User: The target is the bacterial twitching motility protein PilT: MILLDTHALLWWALDPAKLSETARAWCERMEVEGGFASSISIWEIGVKVQRGKLELGISTDELARRIADSAVVELLSVDCSTWIRSLALPWEHRDPADRVIVATALLRGLPVLTKDARIHAFAGANCIW

The starting antibody Fv is: VH: QVQLQESGPGLVKPSQTLSLTCSFSGFSSMLRYNNVGWIRQPSGKGLEWLAYIKYKGSTNYNPSLKSRLTISKDTSKNQVSLKITSVTAADTAVYFCARVILSLRFYWGQGTLVTVSS VL: DIQMTQSTSSLSASVGDRVTITCRASQRINENLAWYQQKPGKAVKLLIYYASSLQSGVPSRFSGSGSGTDYTLTISSLQQEDFATYFCQQSNSYRWTFGQGTKLEIK

Predicted structure:
């Protein structure tokens, strides 16, 4: 089972042509076995929509509803222990969304489906792309 | 691979209740819950959406048929059922179930023909 | 309900031809559109979703485009196995509706 980062989640849901061949194969397995994403990814998408940096064609609320209703990806809430773990990561990268995603993956023993080179470079993260 | 298979009576007399079952397999224990829709196609005609059940049990019906339709699920058997009451010759069609992902992607079963005839 | 119109009910073409099938919605559907292939005696097959996203396992000769109310399915080089009926479907709401279908016949 895998944890999708924000871009992988968005591309799986709306624009799978942007997934690599490997990422697409993992998403196809996920559609049989299940997978995860952090709810912080919905917040990150919503912020980009609000800033005019992303057009979805649907509201962020409708996208979140479709993902939650998919019966494929579980949107994980971010609890206090996850926030604390994200602060403790031995990682210079400061982006809160990326840190929460990586912390979530570590706490659950999940590989991260991500194109982000900075997440790939973090030695504590098991990444797929 | 995920498999969907419809089963039904083949022949039903007018005024009776048509019962259809969609069976699905090939899911892990995590994904034993499914979103399932029913669609029909009368001979030589277009496709018509009938009903939809979400994995948590909420239902939606085509309003033009809603009074005659009941969709339900049995998660222990990995089955979804559709009932259509008071059938007429207009209900003769190929009936499909489909797994629905993100409201955008339908993965269809093979279809089962139901004929309503005296 | 949102009506989906495929103005061409039947289309003849030769192997190797570029074929375009059109679909028009009665209102804007925000690219919430899918294309399906139906062959007699076979399961309906998803080709394109979200107007332009190619389903995994579908040959790259298939493509989709469009926005607003006007959408197209293109087959860049028609093959013999592409003889089928093609339907569009909108999923802008849970009241899903389908185009009437375009039957593609190979000369």
């Amino acid at each position: 089972m895998i944890l999708l980062d924000t871009h992988a989640l968005l591309w799986w849901a709306l624009d799978p042509a942007k997934l690599s061949e490997t990422a697409r194969a993992w998403c196809e397995r996920m559609e049989v076995e299940g997978g995860f994403a952090s709810s912080i990814s919905i917040w990150e998408i919503g912020v980009k929509v609000q800033r005019g940096k992303l057009e979805l064609g649907i509201s962020t609320d409708e996208l979140a509803r479709r993902i939650a209703d998919s019966a494929v990806v579980e949107l994980l809430s971010v609890d206090c222990s996850t926030w604390i773990r994200s602060l403790a990561l031995p990682w210079e990268h400061r982006d809160p969304a990326d840190r929460v995603i990586v912390a979530t993956a570590l706490l659950r023993g999940l590989p991260v489906l991500t194109k982000d080179a900075r997440i790939h470079a973090f030695a504590g993260a098991n990444c797929i792309w | 691979q995920v498999q969907l298979q419809e089963s039904g009576p083949g022949l039903v007399k007018p005024s009776q209740t048509l019962s259809l079952t969609c069976s699905f397999s090939g899911f892990s224990s995590m994904l034993r819950y499914n979103n399932v829709g029913w669609i029909r196609q009368p001979s030589g005609k277009g496709l018509e959406w009938l009903a939809y059940i979400k994995y948590k049990g909420s239902t939606n019906y085509n309003p033009s048929l809603k009074s005659r339709l009941t969709i339900s699920k049995d998660t222990s058997k990995n089955q979804v059922s559709l009932k259509i009451t008071s059938v007429t010759a207009a209900d003769t069609a190929v009936y499909f179930c489909a797994r629905v992902i993100l409201s955008l992607r339908f993965y269809w079963g093979q279809g089962t023909l139901v004929t309503v005839s005296s | 309900d949102i009506q989906m119109t495929q103005s061409t009910s039947s289309l003849s073409a030769s192997v190797g031809d570029r074929v375009t099938i059109t679909c028009r919605a009665s209102q804007r559907i925000n690219e919430n559109l899918a294309w399906y292939q139906q062959k007699p005696g076979k399961a309906v097959k998803l080709l394109i979703y979200y107007a332009s996203s190619l389903q995994s396992g579908v040959p790259s000769r298939f493509s989709g485009s469009g926005s607003g109310t006007d959408y197209t399915l293109t087959i860049s080089s028609l093959q013999q196995e592409d003889f089928a009926t093609y339907f569009c479907q909108q999923s802008n709401s849970y009241r899903w509706t389908f185009g009437q279908g375009t039957k593609l016949e190979i000369k």

Expert: Every structure and binding effect discussed here is computed, not measured.

User: Numbering sequentially along the heavy chain (HC) and light chain (LC), what does HC Ile101 to Tyr do?

Expert: It is predicted to bind worse than the start. The swap puts a larger, aromatic side chain in CDR-H3, but neither version docks reliably, so contacts cannot explain the result.

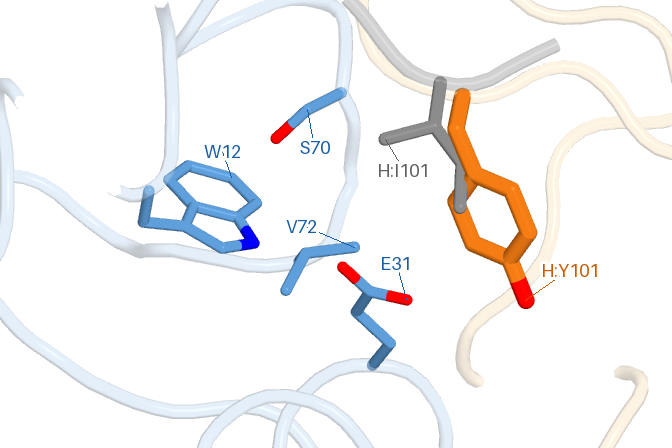
HC Ile101 (gray) to Tyr (orange) is shown with target Trp12, Glu31, Ser70 and Val72 (blue). Each close-up shows one of several predicted models, with close polar atoms joined by dashes; the description keeps to bonds found in a majority of the models.

User: How about HC Arg105 to Tyr?

Expert: That comes out behind the start in the prediction. CDR-H3 gives up a positive charge for a neutral ring, and the binder's placement on PilT remains uncertain.

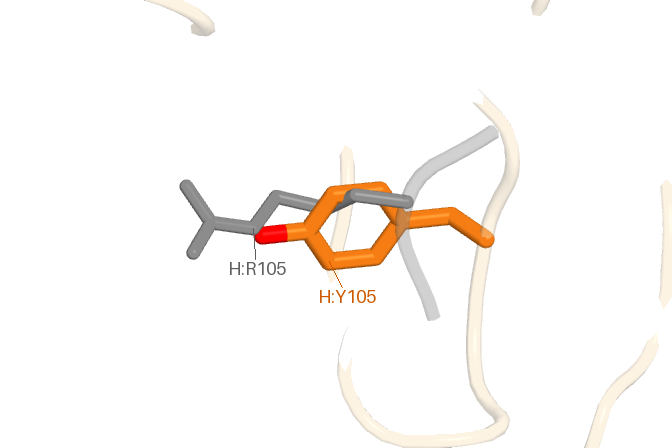
HC Arg105 to Tyr appears with the old binder overlaid on the new pose and no target residue nearby.

User: And HC Leu104 to Glu?

Expert: The swap is expected to reduce affinity. It turns a hydrophobic CDR-H3 residue into an acid, with no dependable model of what either touches.

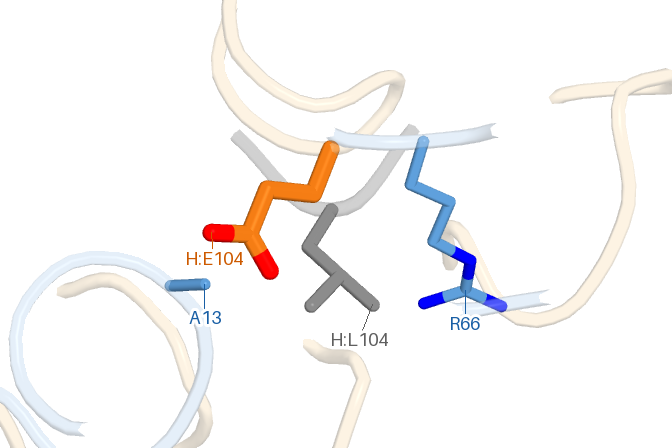
HC Leu104 to Glu is drawn with target Ala13 and Arg66.

User: What happens with LC Ser53 to Phe?

Expert: This candidate scores below the start. A small hydroxyl side chain in CDR-L2 becomes a bulky nonpolar ring, but the docking is too uncertain to supply a cause.

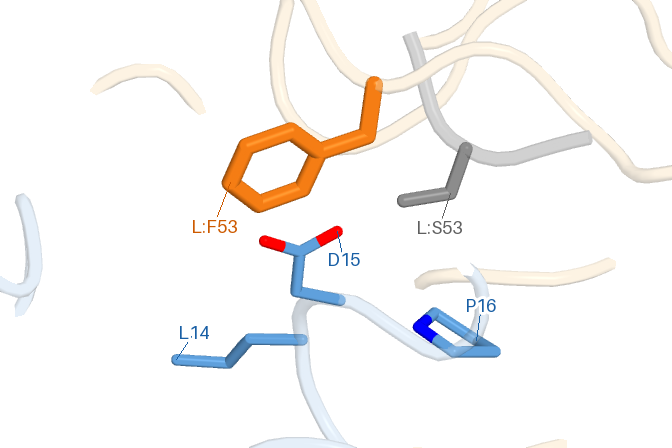
LC Ser53 to Phe is shown with target Leu14, Asp15 and Pro16.

User: What about HC Ser28 to Leu?

Expert: It is predicted to be damaging. CDR-H1 gains hydrophobic bulk, and the binder still finds no convincing position.

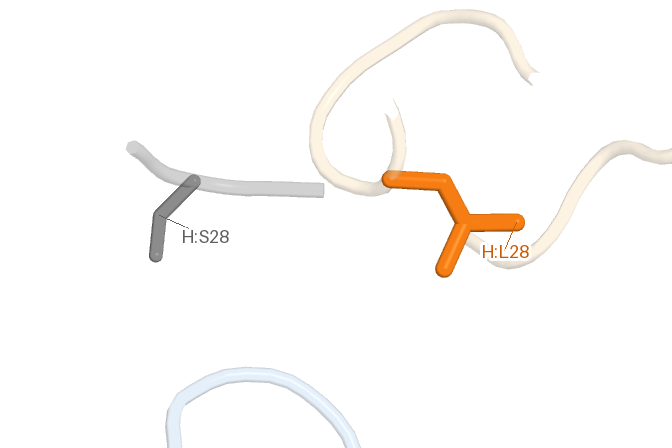
HC Ser28 to Leu is shown with the old binder superposed on the new pose and no target residue in range.

User: How does HC Asn35 to His fare?

Expert: It is predicted to bind worse than the start. An imidazole replaces a smaller amide in CDR-H1. Both can form hydrogen bonds, but their partners cannot be assigned here.

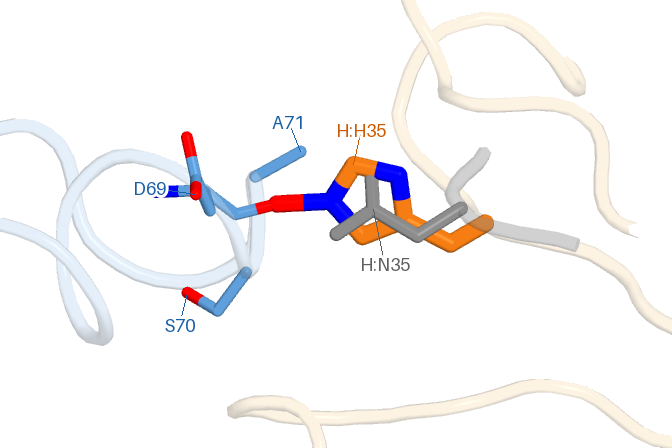
HC Asn35 to His appears with target Asp69, Ser70 and Ala71.

User: And HC Leu102 to Glu?

Expert: That scores below the start. A carboxylate is costlier to bury than leucine, which could matter in CDR-H3, though without a reliable complex this is conjecture.

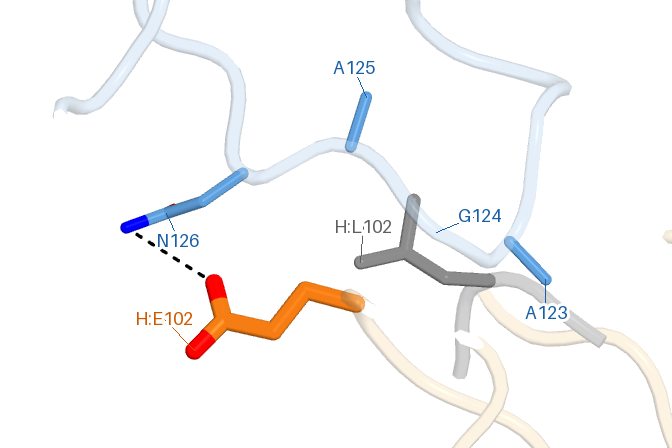
HC Leu102 to Glu is drawn with target Ala123, Gly124, Ala125 and Asn126, with the old binder overlaid on the new pose.

User: What if HC Asn35 to Tyr comes with HC Leu102 to Trp?

Expert: The pair is expected to reduce affinity. Large aromatics in CDR-H1 and CDR-H3 leave the docking unresolved, and their effects cannot be separated.

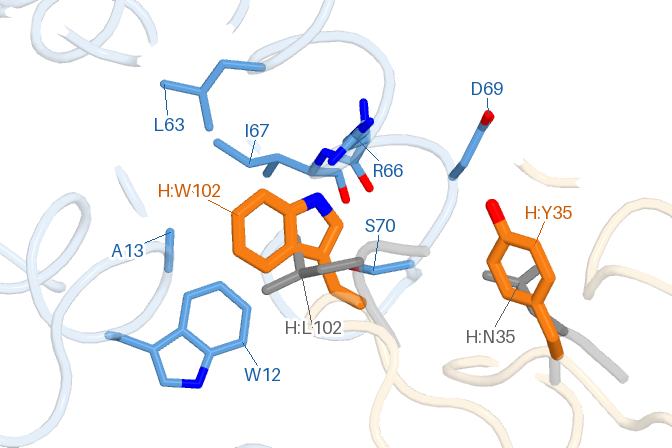
HC Asn35 to Tyr and HC Leu102 to Trp are shown with target residues including Trp12, Arg66, Ile67 and Asp69.

User: What does HC Met30 to Ile do?

Expert: It comes out behind in the prediction, so the start remains the incumbent. A flexible CDR-H1 side chain becomes branched and stiffer, with no trustworthy contacts to interpret.

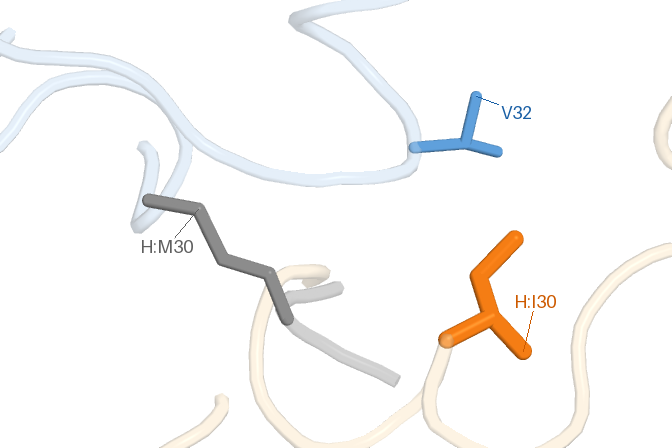
HC Met30 to Ile appears with target Val32, with the old binder superposed on the new pose.

User: How about LC Glu31 to Lys?

Expert: This candidate is predicted to bind far better and becomes the incumbent. The binder now takes a defined position, yet the new CDR-L1 lysine makes no persistent contact with PilT. Reversing the charge may improve longer-range electrostatics, but direct contacts do not explain the gain.

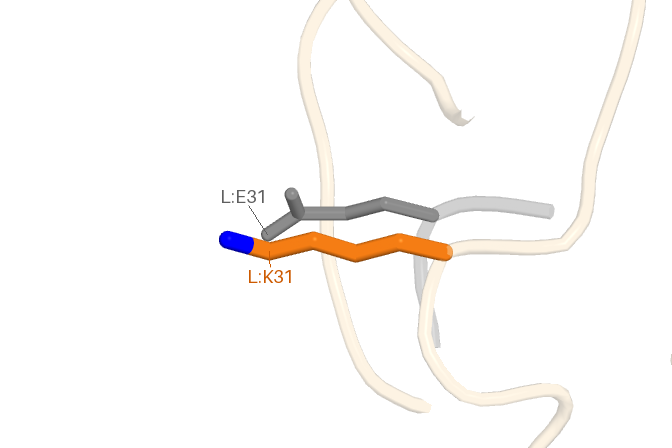
LC Glu31 to Lys is shown with no target residue close enough to draw.

User: On that background, what about HC Arg32 to Lys with LC Ser53 to Arg?

Expert: Together they score far below the incumbent, and the docking becomes unreliable. HC Arg32 in CDR-H1 only grazes target Glu74, whereas LC Ser53 hydrogen-bonds to the backbone of target Leu14 and rests against Pro16. A long arginine may not fit where serine does, though neither swap is isolated.

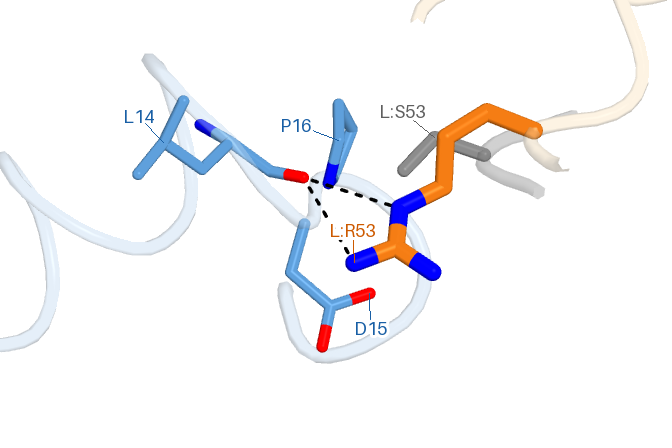
LC Ser53 to Arg is drawn with target Leu14, Asp15 and Pro16.

User: And LC Tyr50 to Asn?

Expert: It is predicted to be severely damaging. In the incumbent this CDR-L2 tyrosine lies against target Leu14, and with asparagine the binder loses its defined placement. A short polar amide probably cannot replace the ring's broad contact with a hydrophobic residue.

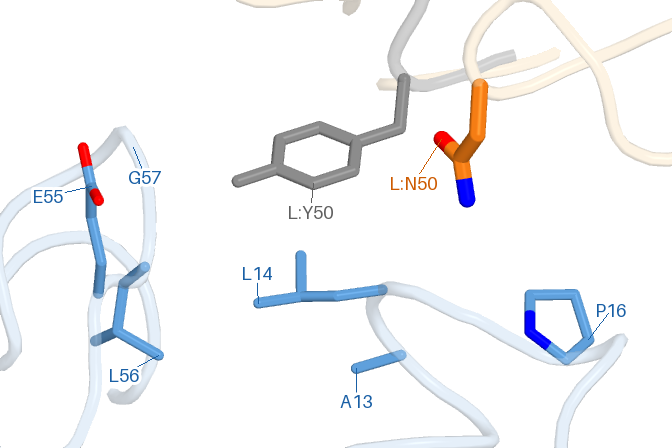
LC Tyr50 to Asn appears with target residues including Leu14, Pro16, Leu56 and Gly57.

User: What comes of HC Arg99 to Tyr plus LC Asn30 to Ser?

Expert: The candidate is predicted to bind worse than the incumbent. HC Arg99 in CDR-H3 hydrogen-bonds to the backbone of target Glu31, while tyrosine finds no lasting partner. In CDR-L1, LC Asn30 sits against target Gly57, but serine merely brushes Gly57 and Ile58.

Elsewhere, the backbone hydrogen bond from LC Leu54 to target Arg24 disappears, as does a close approach of like charges between HC Lys54 and target Arg65. The lost interactions plausibly outweigh that relief, but either swap could be responsible.

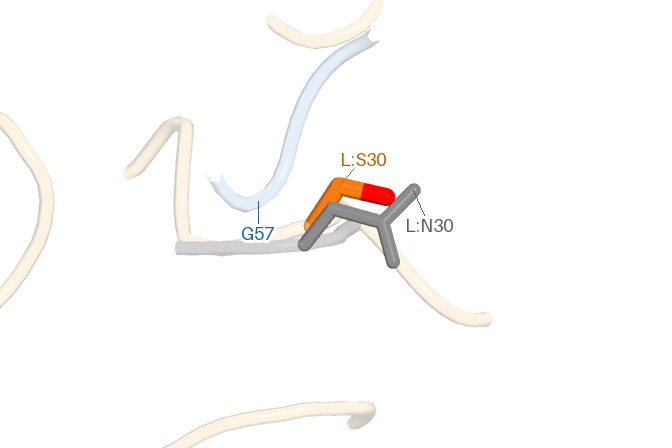
LC Asn30 to Ser is shown with target Gly57.

User: How about HC Leu102 to Trp with LC Tyr49 to Val?

Expert: They come out far behind in the prediction, with no dependable docking. HC Leu102 nestles among target Trp12, Ala13, Arg66, Ile67 and Ser70, and the framework residue LC Tyr49 leans on target Pro16. Tryptophan may crowd the first site, valine may fall short of the second, or both.

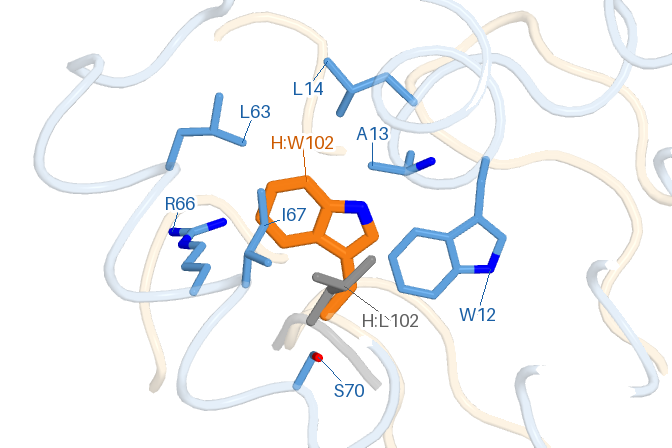
HC Leu102 to Trp is drawn with target residues including Trp12, Ala13, Arg66, Ile67 and Ser70.

User: What about HC Tyr33 to Gly with LC Leu54 to Val?

Expert: This pair is expected to enhance affinity greatly, and both swaps join LC Lys31 in the incumbent. HC residue 33, in CDR-H1, only skims target Ala71 before and after. In CDR-L2, LC residue 54 gives up its backbone hydrogen bond to target Arg24 for a faint contact with Pro16.

The gains lie elsewhere. HC Gln1 hydrogen-bonds to target Glu31, HC Ser28 forms a backbone-to-backbone hydrogen bond with target Val32, and HC Met30 settles against target Met1. HC Lys54 is also no longer close to target Arg65. Glycine may let CDR-H1 fit more closely, although the credit cannot be assigned to one swap.

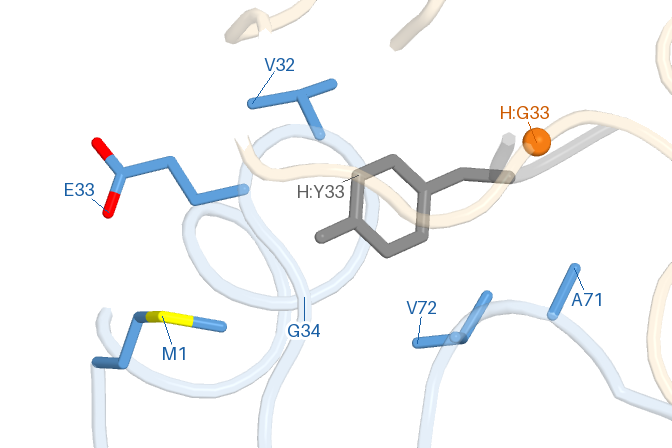
HC Tyr33 to Gly appears with target residues including Met1, Val32, Glu33 and Ala71.

User: And LC Arg95 to Pro?

Expert: It scores above the incumbent and is kept. Neither residue at this CDR-L3 position holds a contact with PilT. The backbone of HC Leu102 gains a hydrogen bond to target Arg66, while that of LC Ser91 loses its bond to the same residue. Hydrogen bonds from HC Gln1 to target Glu31 and from LC Tyr50 to the backbone of target Leu56 also go. Proline may stiffen the loop and shift the fit, but these mixed changes do not clearly explain the improvement.

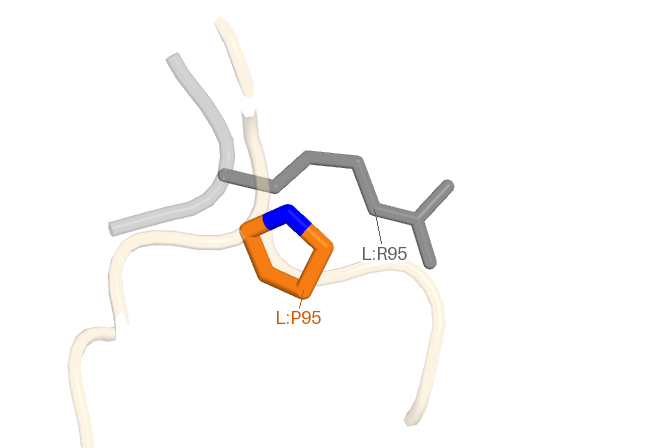
LC Arg95 to Pro is shown with no target residue nearby.

User: Which candidate is best overall, and what does PilT want from a binder?

Expert: The best carries LC Glu31 to Lys, HC Tyr33 to Gly, LC Leu54 to Val and LC Arg95 to Pro. It has a confidently modelled interface and is predicted to bind far better than the start.

Its sequence is: VH: QVQLQESGPGLVKPSQTLSLTCSFSGFSSMLRGNNVGWIRQPSGKGLEWLAYIKYKGSTNYNPSLKSRLTISKDTSKNQVSLKITSVTAADTAVYFCARVILSLRFYWGQGTLVTVSS VL: DIQMTQSTSSLSASVGDRVTITCRASQRINKNLAWYQQKPGKAVKLLIYYASSVQSGVPSRFSGSGSGTDYTLTISSLQQEDFATYFCQQSNSYPWTFGQGTKLEIK

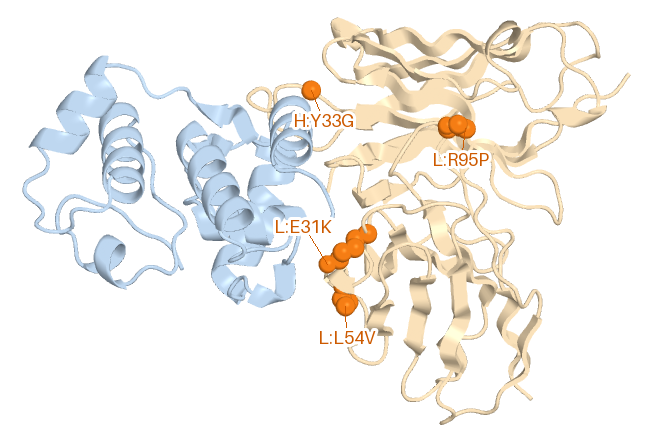
The whole complex shows PilT in pale blue and the binder in pale orange, with side chains that differ from the start as orange spheres.

The predictions favor a medium-sized hydrophobic side chain at HC 102, where leucine fits against target Trp12, Ala13, Arg66 and Ile67. Positive charges meet the target's acids: HC Arg105 forms a salt bridge with Glu31, and HC Lys54 with Asp69. HC Arg99 and HC Asn35, respectively, hydrogen-bond to those acids' backbones, and HC Ile101 rests against target Glu31. Hydrophobic HC Phe27, Met30 and Leu31 cover the target patch of Met1, Val32 and Glu33.

On the light chain, the predictions favor aromatic rings at LC 49 and 50, against target Pro16 and Leu14. Compact polar residues supply hydrogen bonds: LC Ser53 to the backbone of target Leu14, LC Ser56 to target Glu28, and LC Asn32 to target Arg66. Positions with little direct contact matter too, with a preference for lysine at LC 31, proline at LC 95, and glycine at HC 33 paired with valine at LC 54.

They argue against an acid at LC 31, HC 102 or HC 104, and against trading the LC Tyr50 ring for a small amide. Bulky residues at LC 53 and tryptophan at HC 102 also look unfavorable, though that evidence comes from paired swaps or uncertain docking.